Biochemist: Which surface of the target, a DUF4377 domain-containing protein from Serratia, does this nanobody cover?

The target sequence, possibly a single domain, is: MSQPVNKDGNHTEVLLVNSALVNCTGVAPMKCMQVRHSAQEPWGLFYTGIEGFTFEPGYNYRLKVQVTQVENPPADASSLRYTLIEQLEKNKA

The starting nanobody is: QVQLQESGGGLVQAGGSLRLSCAASGNISSIDYMGWYRQAPGKEREFVAAIANTGDTYYADSVKGRFTISRDNAKNTVYLQMNSLKPEDTAVYYCASGIPRYWGQGTQVTVSS

The two are predicted to dock like this:
Amino acid sequence: MSQPVNKDGNHTEVLLVNSALVNCTGVAPMKCMQVRHSAQEPWGLFYTGIEGFTFEPGYNYRLKVQVTQVENPPADASSLRYTLIEQLEKNKA
Amino acid sequence: QVQLQESGGGLVQAGGSLRLSCAASGNISSIDYMGWYRQAPGKEREFVAAIANTGDTYYADSVKGRFTISRDNAKNTVYLQMNSLKPEDTAVYYCASGIPRYWGQGTQVTVSS
């Protein structure tokens, strides 16, 4: 198995965050962070917040985050919660 | 939740071809892209290819021109066509979603000389 899952179902990830929010559509029009797991991968839209992190436009970020499973999520809601562990990099774009 | 199931791995001679499949099920409307990663024994997992919901494709330099990623939206399945296989392509191949990240369990590809 290549991807370990910790004993509590929680795991950590490193996320690269682009310097600008973009228009996106969740339940309604909103603004999304752009996130990717590495420089080789495409940017993805991030429809939720990261607890403990305040996005500031104009900076690229590298974040270590904890990812936890939300128990009994509503059918149309996110089943994952992201919490900032450490801001590894914050570089002016 | 999203479940990803790979298939199509196996043993093939150098110069041969294989086609891997990754079927997605569950809350698939939440997936922004799907891709393939591989891990050879003693090496770190490396990115191979990805296809976004827009249809845009992405490839690692080591596989460009030999591998082709495609998607069948009706079947919620992503394919990796691997041509001109080399012993260096031997690895466990994993399907994964982008954001949020979910992983399949992997399928072995072995390329013999």
């Amino acid at each position: 198995m290549s991807q370990p899952v910790n004993k509590d179902g929680n795991h950590t990830e490193v996320l690269l965050v682009n310097s600008a929010l973009v228009n996106c559509t969740g339940v309604a029009p909103m603004k999304c962070m752009q996130v990717r797991h590495s420089a080789q991968e495409p940017w993805g839209l991030f429809y939720t917040g990261i607890e403990g992190f305040t996005f500031e436009p104009g900076y690229n970020y590298r974040l270590k985050v904890q990812v936890t499973q939300v128990e009994n999520p509503p059918a149309d809601a996110s089943s994952l919660r992201y919490t900032l562990i450490e801001q590894l990099e914050k570089n002016k774009a | 939740q999203v479940q990803l199931q790979e298939s199509g791995g196996g043993l093939v001679q150098a110069g041969g071809s294989l086609r891997l499949s990754c079927a997605a099920s569950g809350n698939i409307s939440s997936i922004d892209y799907m891709g393939w990663y591989r891990q050879a024994p003693g090496k770190e997992r490396e990115f191979v290819a990805a296809i976004a919901n827009t249809g845009d494709t992405y490839y690692a330099d080591s596989v460009k021109g030999r591998f082709t990623i495609s998607r069948d939206n009706a079947k919620n399945t992503v394919y990796l066509q691997m041509n001109s296989l080399k012993p260096e392509d031997t690895a466990v191949y994993y399907c994964a979603s982008g954001i949020p990240r979910y992983w399949g369990q992997g399928t072995q590809v072995t390329v013999s000389s």

Structural biologist: It covers a patch of loops and strands mixing polar and hydrophobic side chains. The target's Glu41 and Pro42 meet the nanobody's framework, CDR1 and CDR2, while its His37, Phe46 and Leu80 meet CDR3. Numbering is sequential along each chain, not an antibody scheme. Every structure and outcome here is computed, not measured.

Biochemist: In CDR2, Tyr58 rests against the target's Pro42. What does Tyr58Arg do?

Structural biologist: It is predicted to be harmless but no improvement, so the starting design remains the incumbent. Arginine keeps the proline contact and hydrogen-bonds to the backbone of the target's Ala39 and Gln40. It also approaches the target's Arg36, and repulsion may cancel the gain.

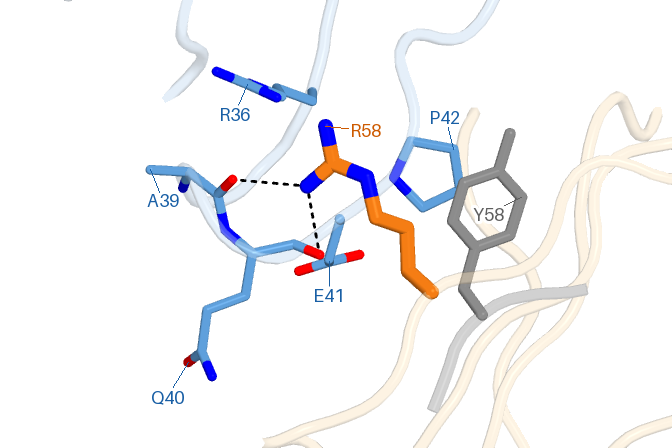
Tyr58Arg near the target's Arg36, Ala39, Gln40 and Pro42, with the old side chain gray, the new one orange and target residues blue. In every panel, a dashed line is a polar contact in that particular model; some don't hold up in repeat predictions, and the text doesn't count them.

Biochemist: Tyr33, in CDR1, hydrogen-bonds to the target's Glu41 and touches Pro42. How about Tyr33Arg?

Structural biologist: This mutant outperforms in silico and becomes the incumbent. The pose shifts, and Arg33 forms a salt bridge with Glu41 while touching Pro42 and hydrogen-bonding to its backbone. A long, positive hydrogen-bond donor probably suits this acidic loop and its backbone carbonyls.

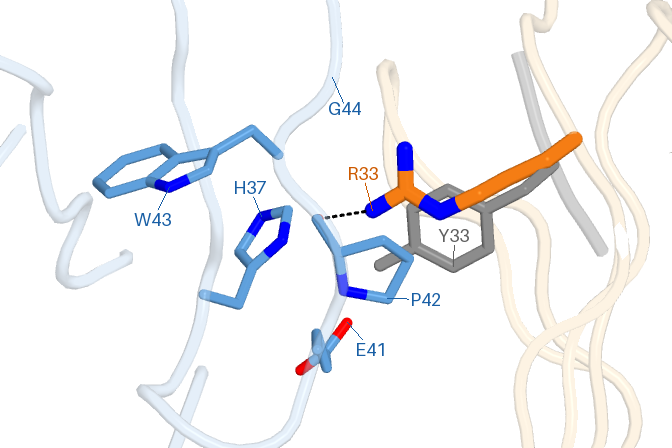
Tyr33Arg beside the target's Glu41, Pro42 and Trp43.

Biochemist: In CDR3, Ile99 now touches the target's Val35, Gly44 and Phe46. What happens with Ile99Val?

Structural biologist: It scores far below the incumbent. Valine still reaches Val35 and Phe46 but loses Gly44. The shorter side chain likely underfills this hydrophobic site, and new hydrogen bonds elsewhere do not compensate.

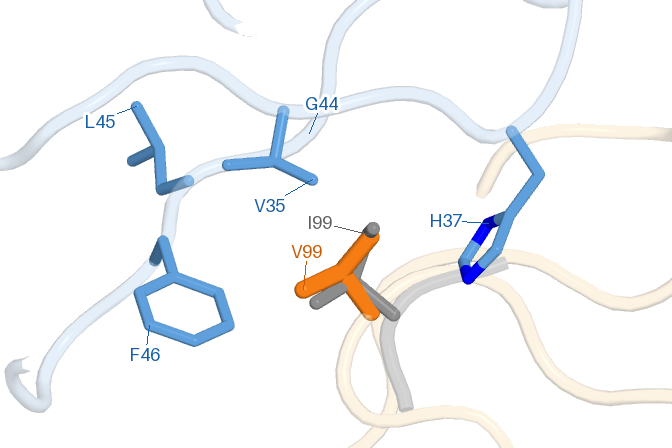
Ile99Val among the target's Val35, Gly44 and Phe46.

Biochemist: Arg101, also in CDR3, lies against the target's His37 and forms a salt bridge with Glu41. And Arg101Asn?

Structural biologist: That is predicted to be severely damaging. The nanobody cannot be placed reliably, so there are no new contacts to read. Asparagine presumably lacks the reach and charge to stand in for arginine.

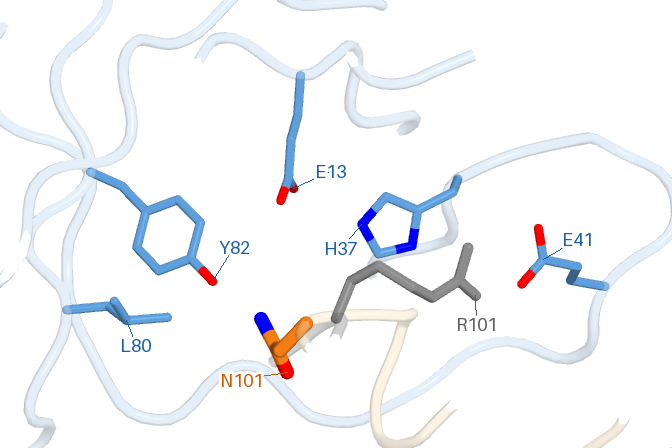
Arg101Asn laid onto the earlier design's pose, near the target's His37 and Glu41.

Biochemist: What about Arg101Gly, at that same spot by the target's His37 and Glu41?

Structural biologist: It underperforms badly in silico. The nanobody shifts, and glycine only grazes the target's Asn6, His11, Glu13 and Leu80. The nanobody's Ile99 leaves the target's Phe46, and its Pro100 leaves Leu80, suggesting that arginine helps hold the whole loop in place.

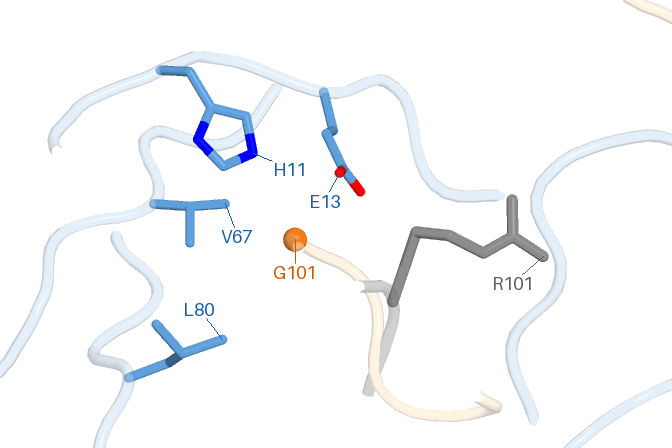
Arg101Gly near the target's His11, Glu13 and Leu80, with the old binder laid onto the new pose.

Biochemist: Back at Ile99, against the target's Val35, Gly44 and Phe46, how does Ile99Trp fare?

Structural biologist: The mutation is predicted to be advantageous and joins Tyr33Arg in the incumbent. In a shifted pose, tryptophan keeps those partners and adds the target's Leu15, His37, Leu45 and Tyr82, while its backbone hydrogen-bonds to that of the target's Tyr47. The large indole seems to fill space that isoleucine leaves empty. The nanobody's Asp32 also comes to rest against Tyr47.

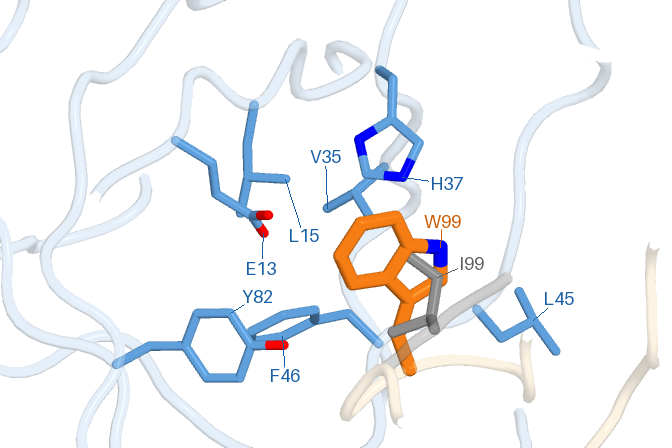
Ile99Trp surrounded by the target's Leu15, Val35, His37, Phe46 and Tyr82.

Biochemist: Arg33 now touches the target's Pro42 and hydrogen-bonds to the backbone of Trp43. What comes of Arg33Ser?

Structural biologist: The mutant falls far below the incumbent in silico, with no dependable binding geometry. Serine is probably too short to reach that loop. Arginine's Glu41 salt bridge is already absent from the incumbent, so its loss is not the explanation.

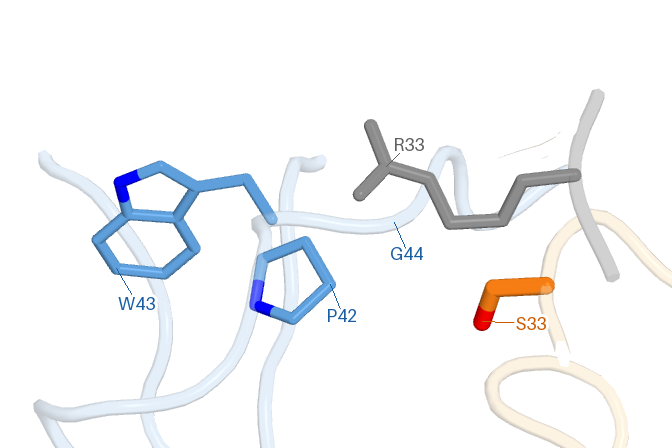
Arg33Ser near the target's Pro42, Trp43 and Gly44.

Biochemist: Thr54, in CDR2, has no consistent contact with the target. What is the prediction for Thr54Asp?

Structural biologist: It is predicted to be helpful and is carried forward alongside Arg33 and Trp99. Aspartate makes no consistent contact either, so the contacts do not explain the gain.

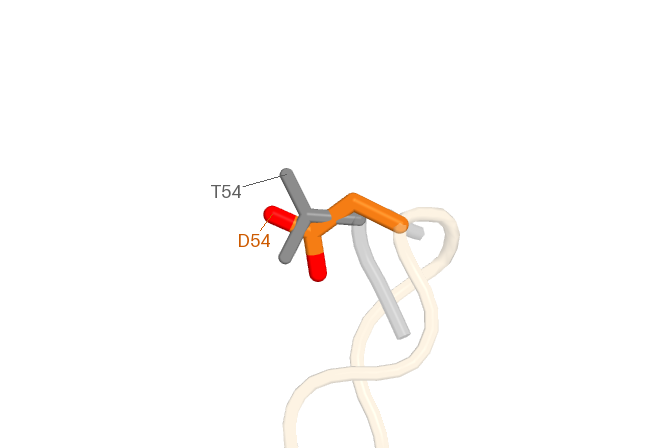
Thr54Asp, with no target residue close enough to be drawn.

Biochemist: Tyr58 still lies against the target's Pro42. How does Tyr58Lys compare?

Structural biologist: It scores below the incumbent. Lysine touches Pro42 but lacks the backbone hydrogen bonds that arginine makes here. A flat group, whether tyrosine's ring or arginine's guanidinium, may suit the proline better than a flexible chain, although the arginine mutant comes from an earlier background.

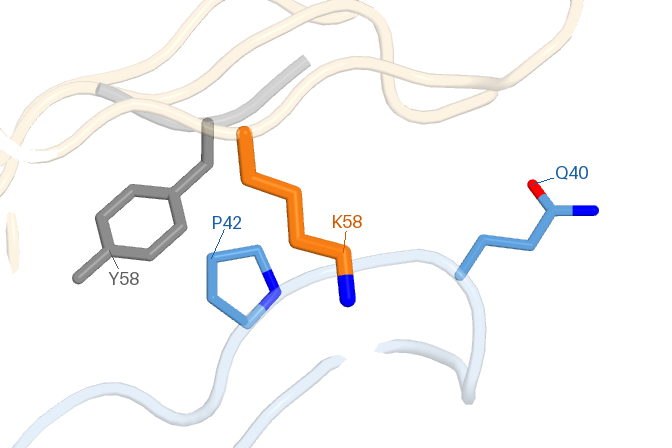
Tyr58Lys beside the target's Gln40 and Pro42.

Biochemist: Pro100, in CDR3, nestles against the target's Thr48, Ser78 and Leu80. And Pro100His?

Structural biologist: That is predicted to be very harmful, and the complex has no trustworthy arrangement. Proline restricts the backbone and offers a compact nonpolar ring, so histidine may both loosen the loop and crowd the site.

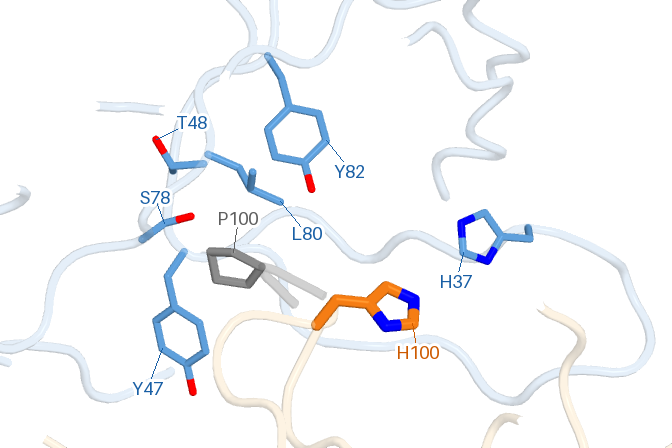
Pro100His near the target's Thr48, Ser78 and Leu80.

Biochemist: What does Tyr58Gly do, where the ring meets the target's Pro42?

Structural biologist: This mutant underperforms in silico. Glycine only brushes Pro42. Aromatic rings often stack well on proline, and losing that cover is the likely cost.

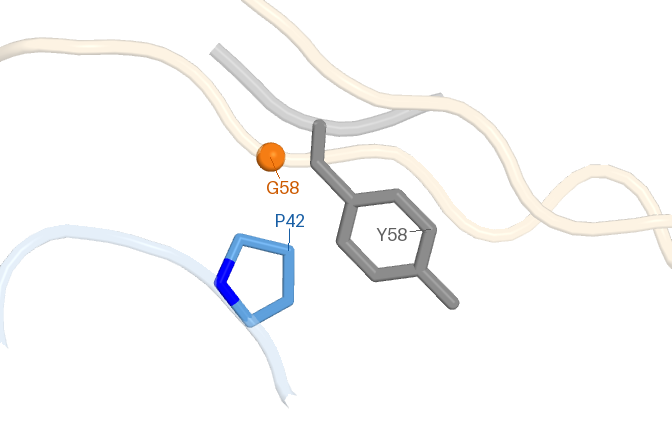
Tyr58Gly beside the target's Pro42.

Biochemist: In this incumbent, Arg101 lies against the target's His37 and hydrogen-bonds to it, while its backbone bonds to the target's Tyr82. How does Arg101Gly fare here?

Structural biologist: It scores far below the incumbent. The Tyr82 bond survives, but the His37 contacts vanish, the pose shifts, and the nanobody's Asp32 leaves the target's Tyr47. This incumbent has no salt bridge from Arg101 to the target's Glu41, so arginine's value probably lies largely in bracing against His37.

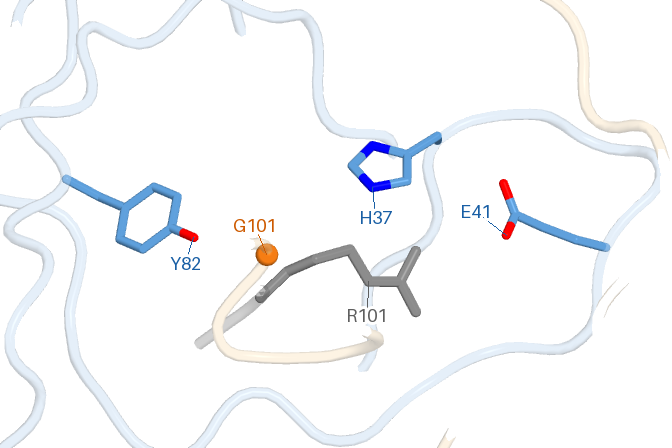
Arg101Gly near the target's His37, Glu41 and Tyr82.

Biochemist: And Pro100Met, at the contact with the target's Thr48, Ser78 and Leu80?

Structural biologist: Methionine is predicted to be highly damaging, leaving the nanobody's position uncertain. Since a nonpolar replacement fares poorly just as histidine does, proline's compact shape or backbone constraint seems to matter more than hydrophobicity alone.

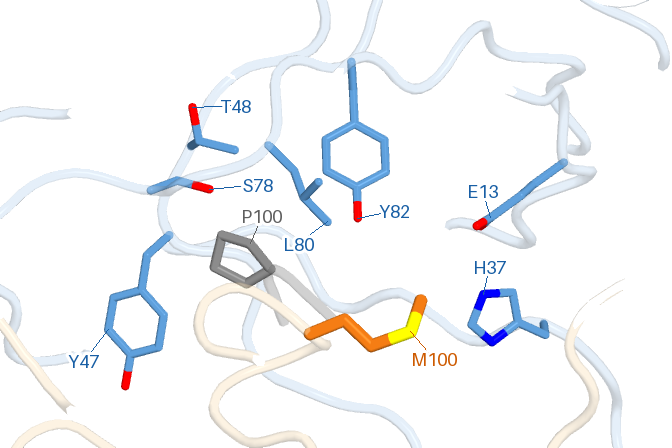
Pro100Met near the target's Thr48, Ser78 and Leu80.

Biochemist: Trp99 contacts the target's Leu15, Val35, His37, Gly44, Phe46 and Tyr82, and bonds to the Tyr47 backbone. What about Trp99Phe?

Structural biologist: It underperforms by a wide margin in silico. Phenylalanine keeps most of those partners and adds the target's Arg36, but loses Tyr82 and the Tyr47 bond. Aromatic character alone appears insufficient, and the larger indole may be what seats the backbone for that bond.

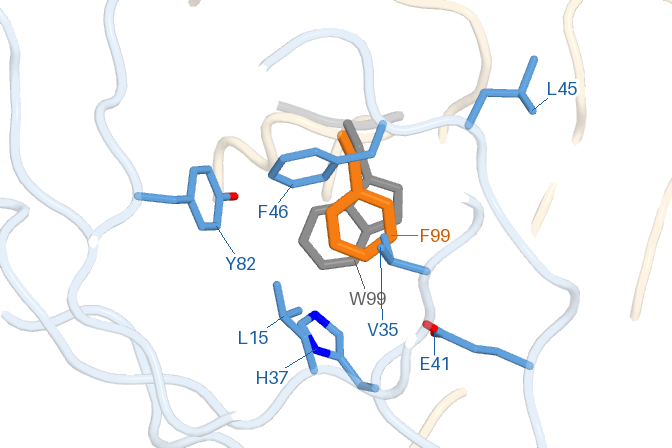
Trp99Phe among the target's Leu15, Val35, Phe46 and Tyr82.

Biochemist: From that same set of tryptophan contacts, what does Trp99Ile give?

Structural biologist: The reversion is predicted to be strongly harmful. The pose shifts, isoleucine touches only the target's Val35 and Gly44, and the nanobody's Asp32 loses the target's Tyr47. The site again looks underfilled. As in the phenylalanine mutant, the nanobody's Arg101 regains its salt bridge to the target's Glu41 without rescuing the design.

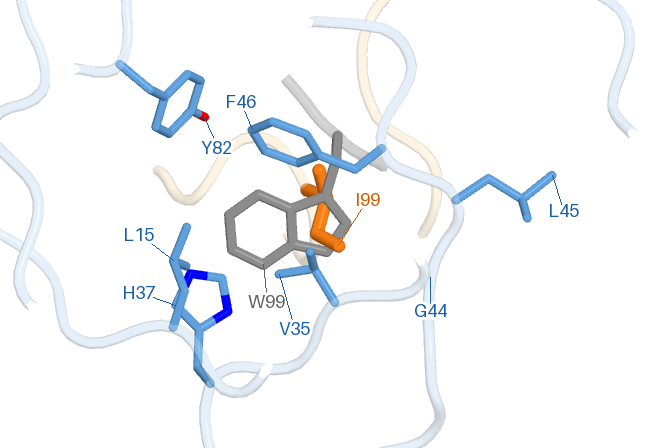
Trp99Ile near the target's Val35, Gly44 and Phe46.

Biochemist: Tyr102, in CDR3, hydrogen-bonds to the target's Ser79, including its backbone, and touches Leu80. How does Tyr102Ile do?

Structural biologist: It is predicted to be tolerated, with no clear gain, so the incumbent keeps tyrosine. Isoleucine retains Leu80 and gives up the Ser79 bonds, which suggests that they add little, perhaps because water can replace them.

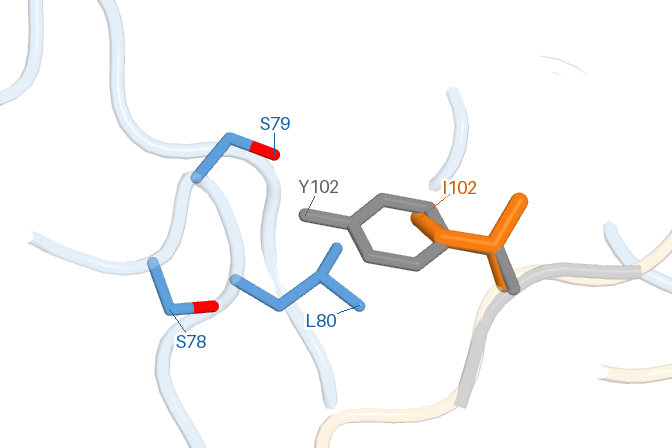
Tyr102Ile beside the target's Ser78, Ser79 and Leu80.

Biochemist: Which design comes out best overall?

Structural biologist: The one carrying Tyr33Arg, Thr54Asp and Ile99Trp. It scores far above the start and its interface is modelled with confidence, though whether it really binds is unknown.

Its sequence is: QVQLQESGGGLVQAGGSLRLSCAASGNISSIDRMGWYRQAPGKEREFVAAIANDGDTYYADSVKGRFTISRDNAKNTVYLQMNSLKPEDTAVYYCASGWPRYWGQGTQVTVSS

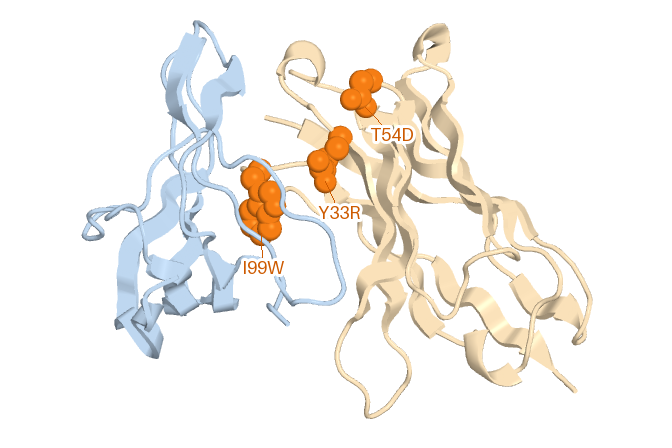
The whole final complex, with the target pale blue, the binder pale orange and side chains that differ from the start shown as orange spheres.

Biochemist: So what does this target want from a binder?

Structural biologist: The predictions favor an interface centered on CDR3. They call for tryptophan at 99 to fill the site lined by the target's Leu15, Val35, Phe46 and Tyr82, compact, rigid proline at 100 against the target's Thr48, Ser78 and Leu80, and a long arginine at 101 along the target's His37.

Around that core, the nanobody's Asp32 meets the target's Tyr47, and its framework Tyr37 and Phe47 cover the target's Glu41, though none of these is varied. Position 58 prefers a flat side chain over the target's Pro42, while 102 accepts isoleucine as well as tyrosine against the target's Leu80. Arg33 and Asp54 are also favored, although neither holds a steady contact in the final model.

The changes to avoid are smaller side chains at 99 or 101, histidine or methionine at 100, serine at 33, and lysine or glycine at 58. In these predictions, an extra salt bridge or hydrogen bond does not make up for a poorer fit in CDR3.